# A minibinder for a ROK family protein

The target is a ROK family protein from Bacillaceae.

Target sequence: MLGSIEAGGTKMNCAIGDEHGNIIKQAQFPTTTPTENMQQLTNFFIENRVKAIGIGAFGPVNVDRNSELYGTILDTPKLAWRFFPFLKTLKDNLKIPIELQSDVNVAALGEAVHGSGKQDRTVLYITIGTGIGGGVVVNKQFLPNAQHPEMGHVWIKRTTDDTAPSNCPFHTDCFEGLASGPAIEKRWNANAKNLPADHPAWEIEANYIAQGVYQMMLAHAPDRIIIGGGVMKQPQLLPKIKQHIKAQLNGYAYYQALANLDDTIVLPALGDNAGLVGGLVFAAQIEKTPSA

Starting minibinder: GAEERRRALEELKRRLYQIADEAGDGNASDEDFERAARETVEFIRDNLGDERLQRMATAQVKYDRDRGFTMRETADILANFAENVM

Modelled complex:
């Protein structure tokens, strides 16, 4: 059996399952203190004899395997978690192979192996929710980047009438600052789920998502683009996003996936389980690596 | 034993916050950060022995300095680190 951890700022999700993406047991704990959460995670896996664990972590966390700080928490507003050696503590407690990647990379891996991307070489996974992030998997492997690319903070162009402040504390015009769930709520002074399907918000949102996706599409040349996250639960968005991307391409569809956006740009087949399933796939890869 | 390690932790915290108090609210010097790293590394070496944790403490101080953290912020982080790994 294999283990999976989805480590977030508000909750810790964990699962036990197999390399085929079948979840046998799972648990969820609120993110509280390092001591409490490490005990909860350690107890969950000790009782079930897992062979390896794959971790998908919501930032900020160091994902650089060559860094002395690999697997440590970075600049979180939760001071007790800053500099906590999350990965090392679990490795010391469980004494099994454990490795860590960003949550969006692990979700991309889950979709690339068992989801919407299973027939594709290069899979791009983008999440639109409380924040915006992206992950890329090629040939069912993570890219060997030293640092996690912050796709959610590329610049995009505001529509003429949009004067609402960015929801990003750093940037006035970044992808996350203009298109995240909180950015929608700030722009319209309303909870996004309460906006009707024909509200003008959704055309603006689709425009902004399309701009971010377009840049990542040209930068990574993916065969499959998967757009998840809570904002994407609005069913009118995906068709509008595709229309805006097609307009931005303006005929510059130089490879097959760009010429067929209806097939290329999809929702996650694994839904909310992409991260947990991705962690099981990751754990299987870790188990197969000798002495690593 | 455990009581000796607890006393060593409280002494480390006192020294870290003394460095922070001496640095004030302004930009801490490279020497202030180096002192904080040495105090934390010595605590880990003497009470835990874990060489990886010693290297992690040094790397964390470099990270904090490069990011422009105040000495107070770094002292809080190192104190929390030491408590969490003990």
């Amino acid at each position: 059996m294999l283990g999976s951890i989805e480590a977030g700022g508000t909750k810790m999700n964990c699962a036990i399952g197999d390399e085929h993406g079948n979840i046998i047991k799972q648990a969820q704990f609120p993110t509280t203190t390092p001591t409490e959460n490490m005990q909860q995670l350690t107890n969950f896996f000790i009782e079930n004899r897992v062979k390896a664990i794959g971790i998908g972590a919501f930032g900020p966390v160091n994902v650089d395997r060559n860094s002395e700080l690999y697997g440590t928490i970075l600049d979180t507003p939760k001071l007790a978690w800053r500099f906590f050696p999350f990965l090392k503590t679990l490795k010391d407690n469980l004494k099994i192979p454990i490795e860590l990647q960003s949550d969006v990379n692990v979700a991309a891996l889950g979709e690339a192996v068992h989801g919407s991307g299973k027939q594709d070489r290069t899979v791009l996974y983008i999440t639109i929710g409380t924040g915006i992030g992206g992950g890329v998997v090629v040939n069912k492997q993570f890219l060997p980047n030293a640092q996690h690319p912050e796709m959610g903070h590329v610049w995009i162009k505001r529509t003429t009438d949009d004067t609402a402040p960015s929801n990003c504390p750093f940037h006035t015009d970044c992808f996350e600052g203009l298109a995240s769930g909180p950015a929608i709520e700030k722009r319209w002074n309303a909870n996004a789920k309460n906006l009707p399907a024909d509200h003008p918000a959704w055309e603006i949102e689709a425009n902004y998502i399309a701009q971010g996706v377009y840049q990542m599409m040209l930068a990574h040349a993916p065969d499959r683009i998967i757009i998840g996250g809570g904002v994407m639960k609005q069913p009118q968005l995906l068709p509008k996003i595709k229309q805006h991307i097609k307009a931005q391409l303006n005929g510059y569809a130089y490879y097959q996936a760009l010429a067929n956006l209806d097939d290329t740009i999809v929702l996650p087949a694994l839904g909310d389980n992409a991260g947990l399933v991705g962690g099981l796939v990751f754990a299987a890869q870790i188990e197969k690596t000798p002495s690593a | 034993g455990a009581e000796e390690r607890r006393r060593a932790l409280e002494e480390l915290k006192r020294r870290l916050y003394q460095i922070a108090d001496e640095a004030g609210d302004g930009n801490a010097s490279d020497e202030d950060f180096e002192r904080a790293a040495r105090e934390t590394v010595e605590f880990i070496r003497d009470n835990l022995g874990d060489e990886r944790l010693q290297r992690m403490a040094t790397a964390q101080v470099k990270y904090d300095r490069d990011r422009g953290f105040t000495m107070r912020e770094t002292a809080d982080i190192l104190a929390n680190f030491a408590e969490n790994v003990m």

Every structure and every effect on binding described here is a computer prediction, and none is a measurement.

## Helices 3 and 4 and the loop between them

We begin with two substitutions in the binder, A to L at position 57 and D to S at position 76. This mutant scores below the starting design. In helix 3, A57 only grazes target F83, while D76, in helix 4, rests against target L79. Neither new side chain can be placed with confidence, so the contacts offer no explanation, and we cannot say which substitution is responsible. The starting design remains the incumbent, our best so far.

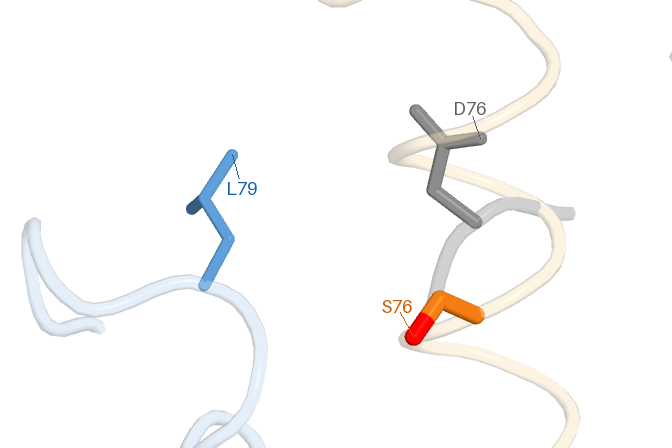
D to S at binder position 76 beside target L79, with the old side chain in gray, the new one in orange and target residues in blue. Here and below, any dashes link polar atoms that lie close in one sampled model; the discussion ignores those that don't recur across predictions.

Now take R to E at position 52 together with F to N at position 69. Predicted affinity rises. Binder R52, in helix 3, forms a salt bridge with target E68 and a hydrogen bond to its backbone, but it also lies against the positively charged target K88. E52 gives up E68 and makes a salt bridge with that lysine. In the loop between helices 3 and 4, binder F69 leans on target D75, whereas N69 finds no lasting partner. The charge match with K88 is a plausible source of the gain, though the two substitutions arrive together. Both are carried forward.

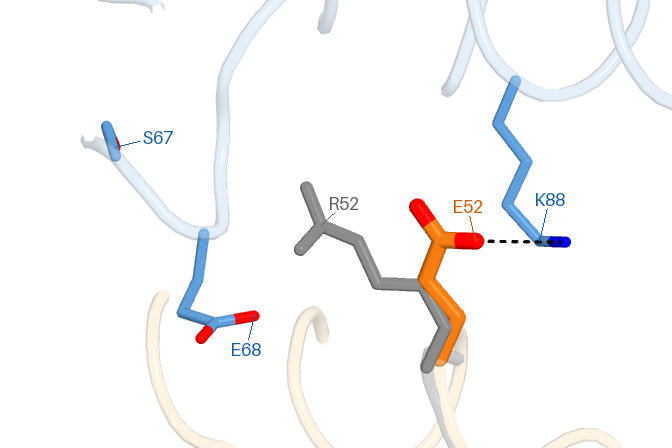
R to E at binder position 52, with target S67, E68 and K88.

The next mutant changes that loop again, N to Y at position 69, and it is superior by the score. Where the asparagine has no stable contact, the tyrosine hydrogen-bonds to target D75. Nearby, binder Y63 picks up packing against target L69 and L74, along with its own hydrogen bond to D75. Tyrosine seems to offer both the reach and the hydrogen-bond donor that this aspartate can use, and it may help settle its neighbour. Y69 joins the incumbent.

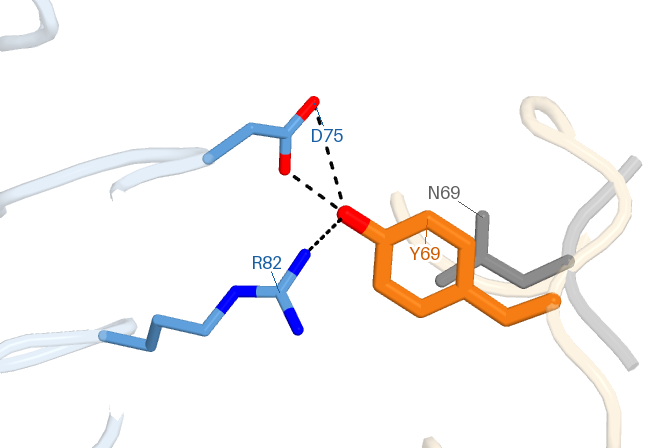
N to Y at binder position 69, with target D75 and R82.

With E to G at position 52, predicted affinity falls. Removing the side chain removes both the packing and the salt bridge with target K88. Binder M56 now contacts that lysine, but binder Y63 loses touch with target L69. The lost contacts probably matter, and so might glycine's flexibility, which tends to destabilize a helix. We keep E52.

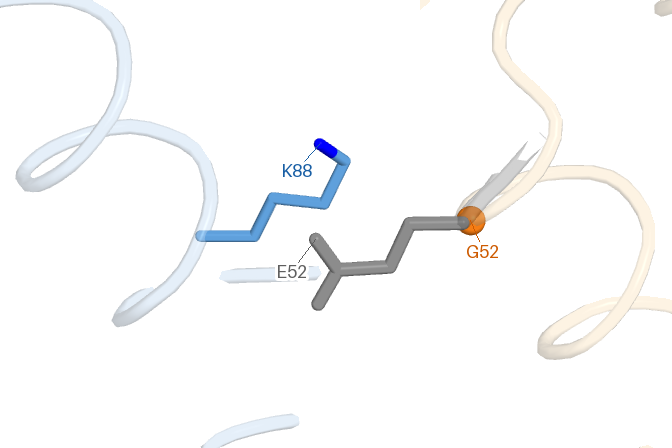
E to G at binder position 52, with target K88.

## The middle of helix 3

Consider Q to I at position 60, which scores above the incumbent. Both side chains sit against target F83, so the partner stays the same while the chemistry changes. A hydrocarbon side chain probably suits the aromatic ring better than a polar amide does. Binder M56 also gains contacts with target L69 and K88, and binder R67 loses its salt bridge with target D75, evidently an affordable loss. I60 is carried forward.

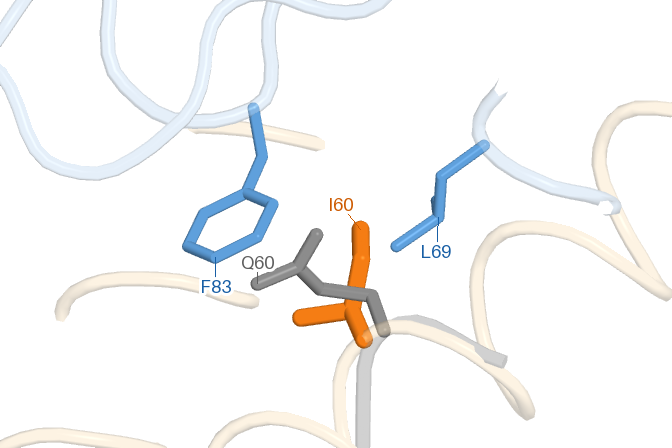
Q to I at binder position 60, with target L69 and F83.

Next come M to I at position 56 and D to L at position 64. The pair is superior by the score. Binder M56 lies against target L69, P85 and K88, whereas I56 only brushes those three, plus target E68 and T72. Position 64 moves the other way: the aspartate hardly reaches target F83, and the leucine settles against it. Replacing a charge beside that ring with a nonpolar group is an attractive explanation, but neither substitution is tested alone. Both enter the incumbent.

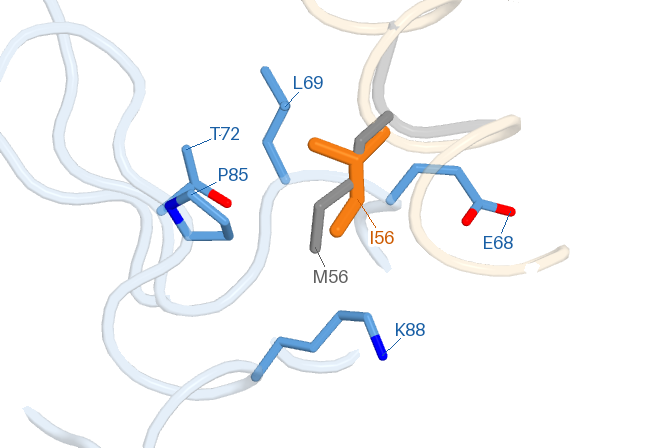
M to I at binder position 56, with target E68, L69, T72, P85 and K88.

## The loops and the flanking helices

For D to Y at position 50, predicted affinity falls sharply. Binder D50, in the loop before helix 3, forms a salt bridge with target K88, although it also lies near the like charge of target D92. The tyrosine holds no consistent contact with the target. Attraction to the lysine apparently outweighs any repulsion from D92. An aspartate just ahead of a helix can also stabilize its first turn, which might add to the cost. D50 stays.

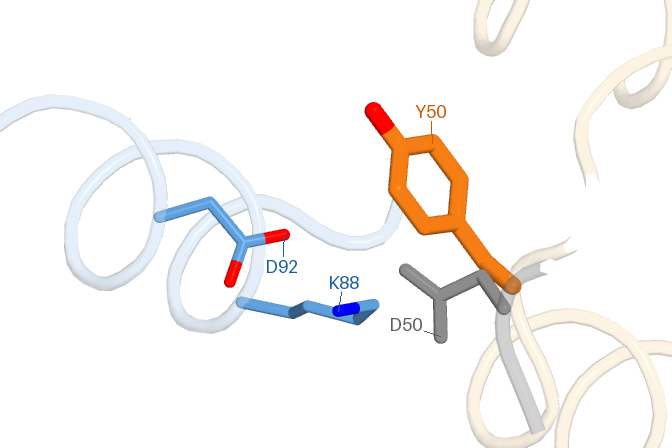
D to Y at binder position 50, with target K88 and D92.

A mutant combining T to P at position 58 with R to K at position 72 scores about level with the incumbent. These positions, in helices 3 and 4 respectively, make no persistent target contact before or after. Binder E52 loses its salt bridge with target K88, which suggests that this bridge is not indispensable. Proline usually disrupts a helix, so the unchanged score is no general endorsement of it. Neither substitution is kept.

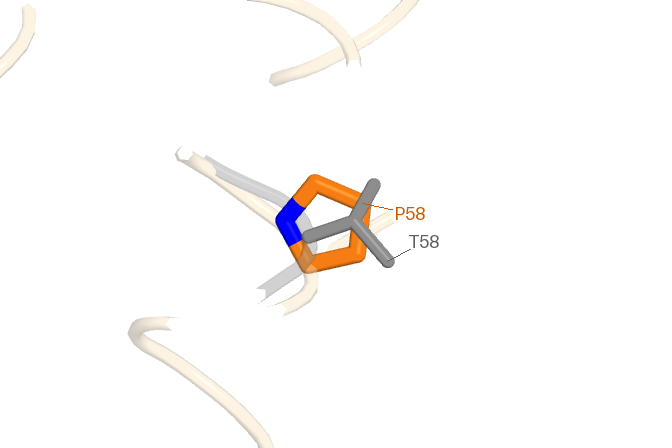
T to P at binder position 58, with no target residue near enough to be drawn.

Then we have Y to N at position 69 with N to Y at position 84, and this mutant is inferior by the score. Returning to N69 gives up the hydrogen bond and packing with target D75. Binder R67 takes up a salt bridge there, while binder Y63 loses target L74. In helix 4, binder N84 fits against target P34 and F84 and hydrogen-bonds to the backbone of target A80. Y84 touches all three but lacks that bond.

Since asparagine at 69 has already scored below tyrosine, that reversal could account for the decline, and the effect of Y84 alone remains unknown. The incumbent retains Y69 and N84.

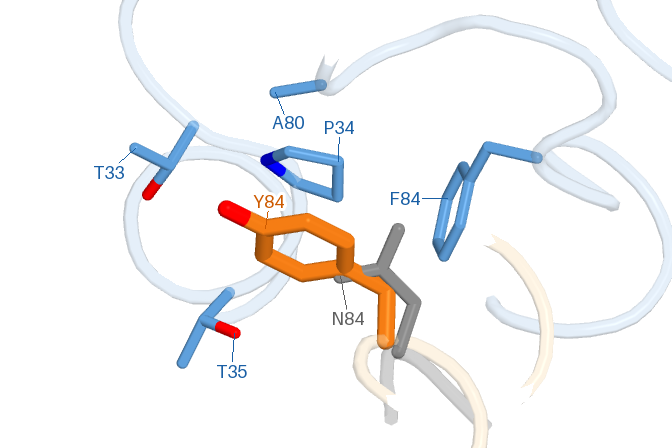
N to Y at binder position 84, with target T33, P34, T35, A80 and F84.

With V to L at position 85, near the end of helix 4, predicted affinity hardly moves. The binder's valine sits against target P85, and the leucine, although longer, only skims it. Extra length seems to buy nothing here, and we keep V85.

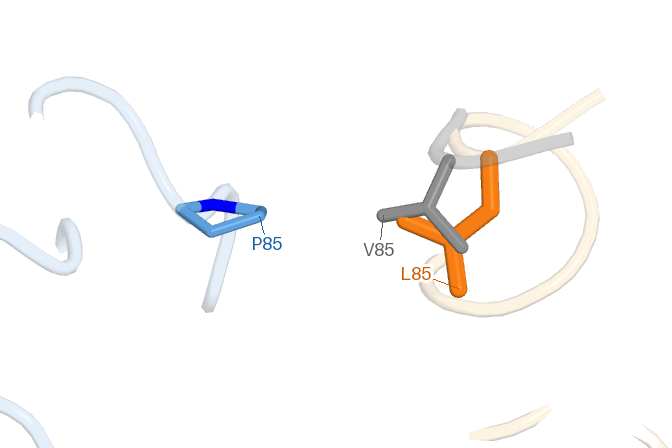
V to L at binder position 85, with target P85.

## Positions 63 and 53 in helix 3

Y to F at position 63 scores about the same as the incumbent. Binder Y63 now lies against target L69, L74 and F83. Phenylalanine preserves all three contacts and also touches target D75. The hydroxyl therefore appears dispensable in this setting, but removing it brings no advantage, so Y63 remains.

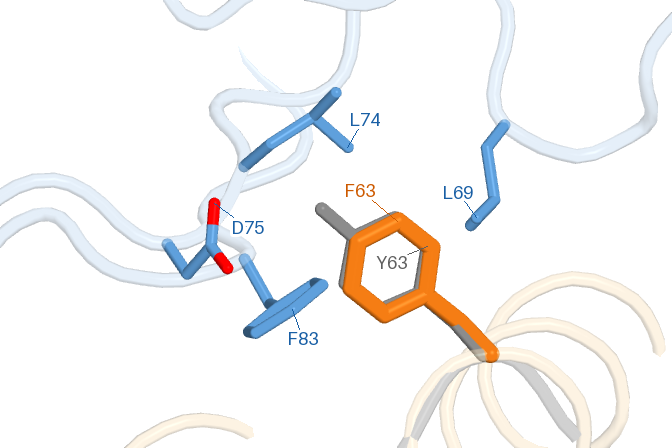
Y to F at binder position 63, with target L69, L74, D75 and F83.

L to R at position 53 is inferior by the score. Binder L53 rests along target K88, whose long side chain offers a nonpolar stretch. Arginine keeps that packing and adds a salt bridge with target D92, but it also puts a positive charge next to the lysine. The likely lesson is that a new salt bridge need not pay for the repulsion that comes with it. L53 stays.

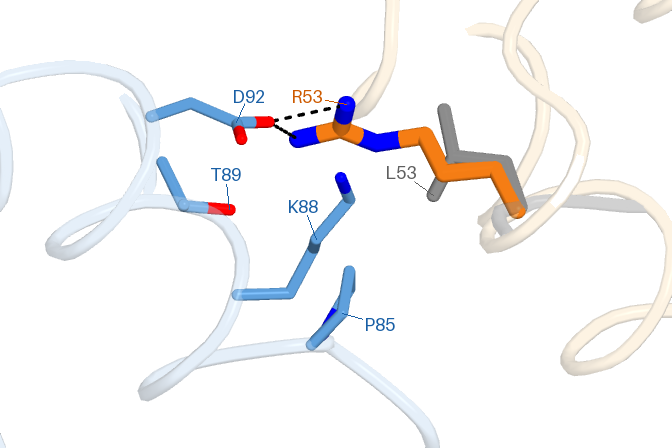
L to R at binder position 53, with target P85, K88, T89 and D92.

At the same site, L to F at position 53 leaves predicted affinity essentially unchanged. The ring maintains contact with target K88 and extends to target P85. That it is tolerated suggests arginine's problem is charge more than bulk. With no gain, the incumbent keeps its leucine.

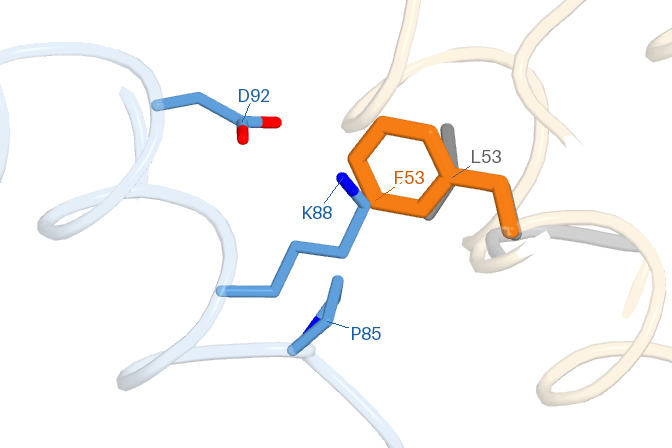
L to F at binder position 53, with target P85, K88 and D92.

Y to R at position 63 scores on a par with the incumbent. Arginine retains the tyrosine's packing against target L74 and F83, loses target L69, and forms a salt bridge with target D75. The exchange may simply balance out, and it suggests that an aromatic ring is not required here. We keep Y63.

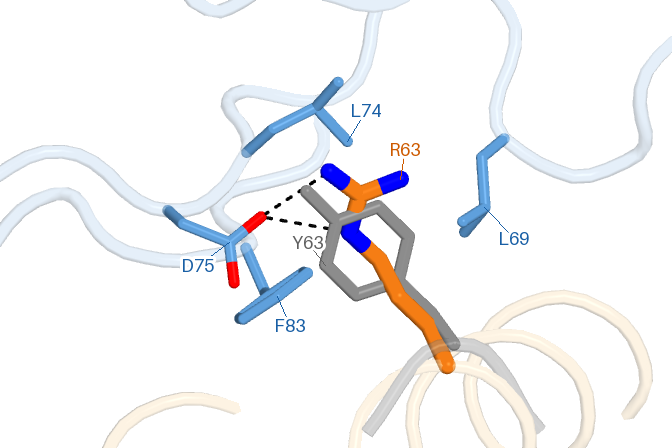
Y to R at binder position 63, with target L69, L74, D75 and F83.

## The interface as a whole

The best design carries five substitutions: R to E at position 52, M to I at position 56, Q to I at position 60, D to L at position 64 and F to Y at position 69. It scores far above the starting design, and its interface is predicted with confidence.

Final minibinder: GAEERRRALEELKRRLYQIADEAGDGNASDEDFERAARETVEFIRDNLGDEELQRIATAIVKYLRDRGYTMRETADILANFAENVM

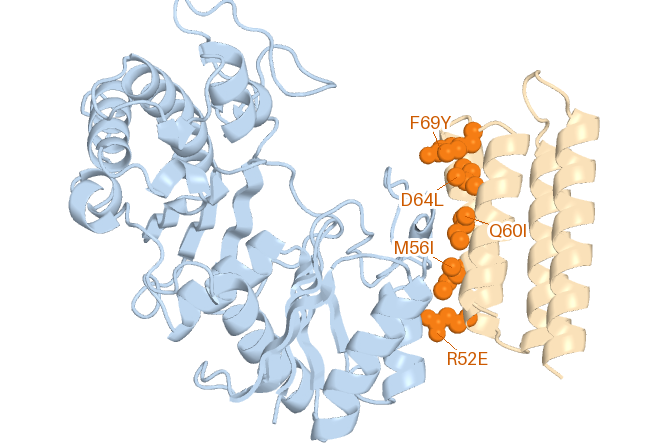
The final complex, with the target in pale blue, the binder in pale orange and the side chains that differ from the start as orange spheres.

The predictions favor nonpolar packing around target F83, supplied by binder I60, Y63, L64 and I77. The evidence is clearest for isoleucine at 60, since L64 is introduced only alongside I56. Position 63 accepts any of the three large side chains tried: tyrosine, phenylalanine or arginine.

Around target K88, they favor acidic residues at binder positions 50 and, less decisively, 52, with a nonpolar leucine or phenylalanine at 53. At target D75, they prefer a tyrosine that can hydrogen-bond from binder position 69.

Other contacts persist with little or no separate testing. Binder R55 pairs with target E68, and binder A59 meets target L69. Binder N80 and N84 hydrogen-bond to the target backbone at L79 and A80, while binder F81 and V85 cover target P85.

What the predictions discourage is a positive charge at binder position 53, glycine at 52, asparagine in place of tyrosine at 69 and, above all, trading the aspartate at 50 for tyrosine.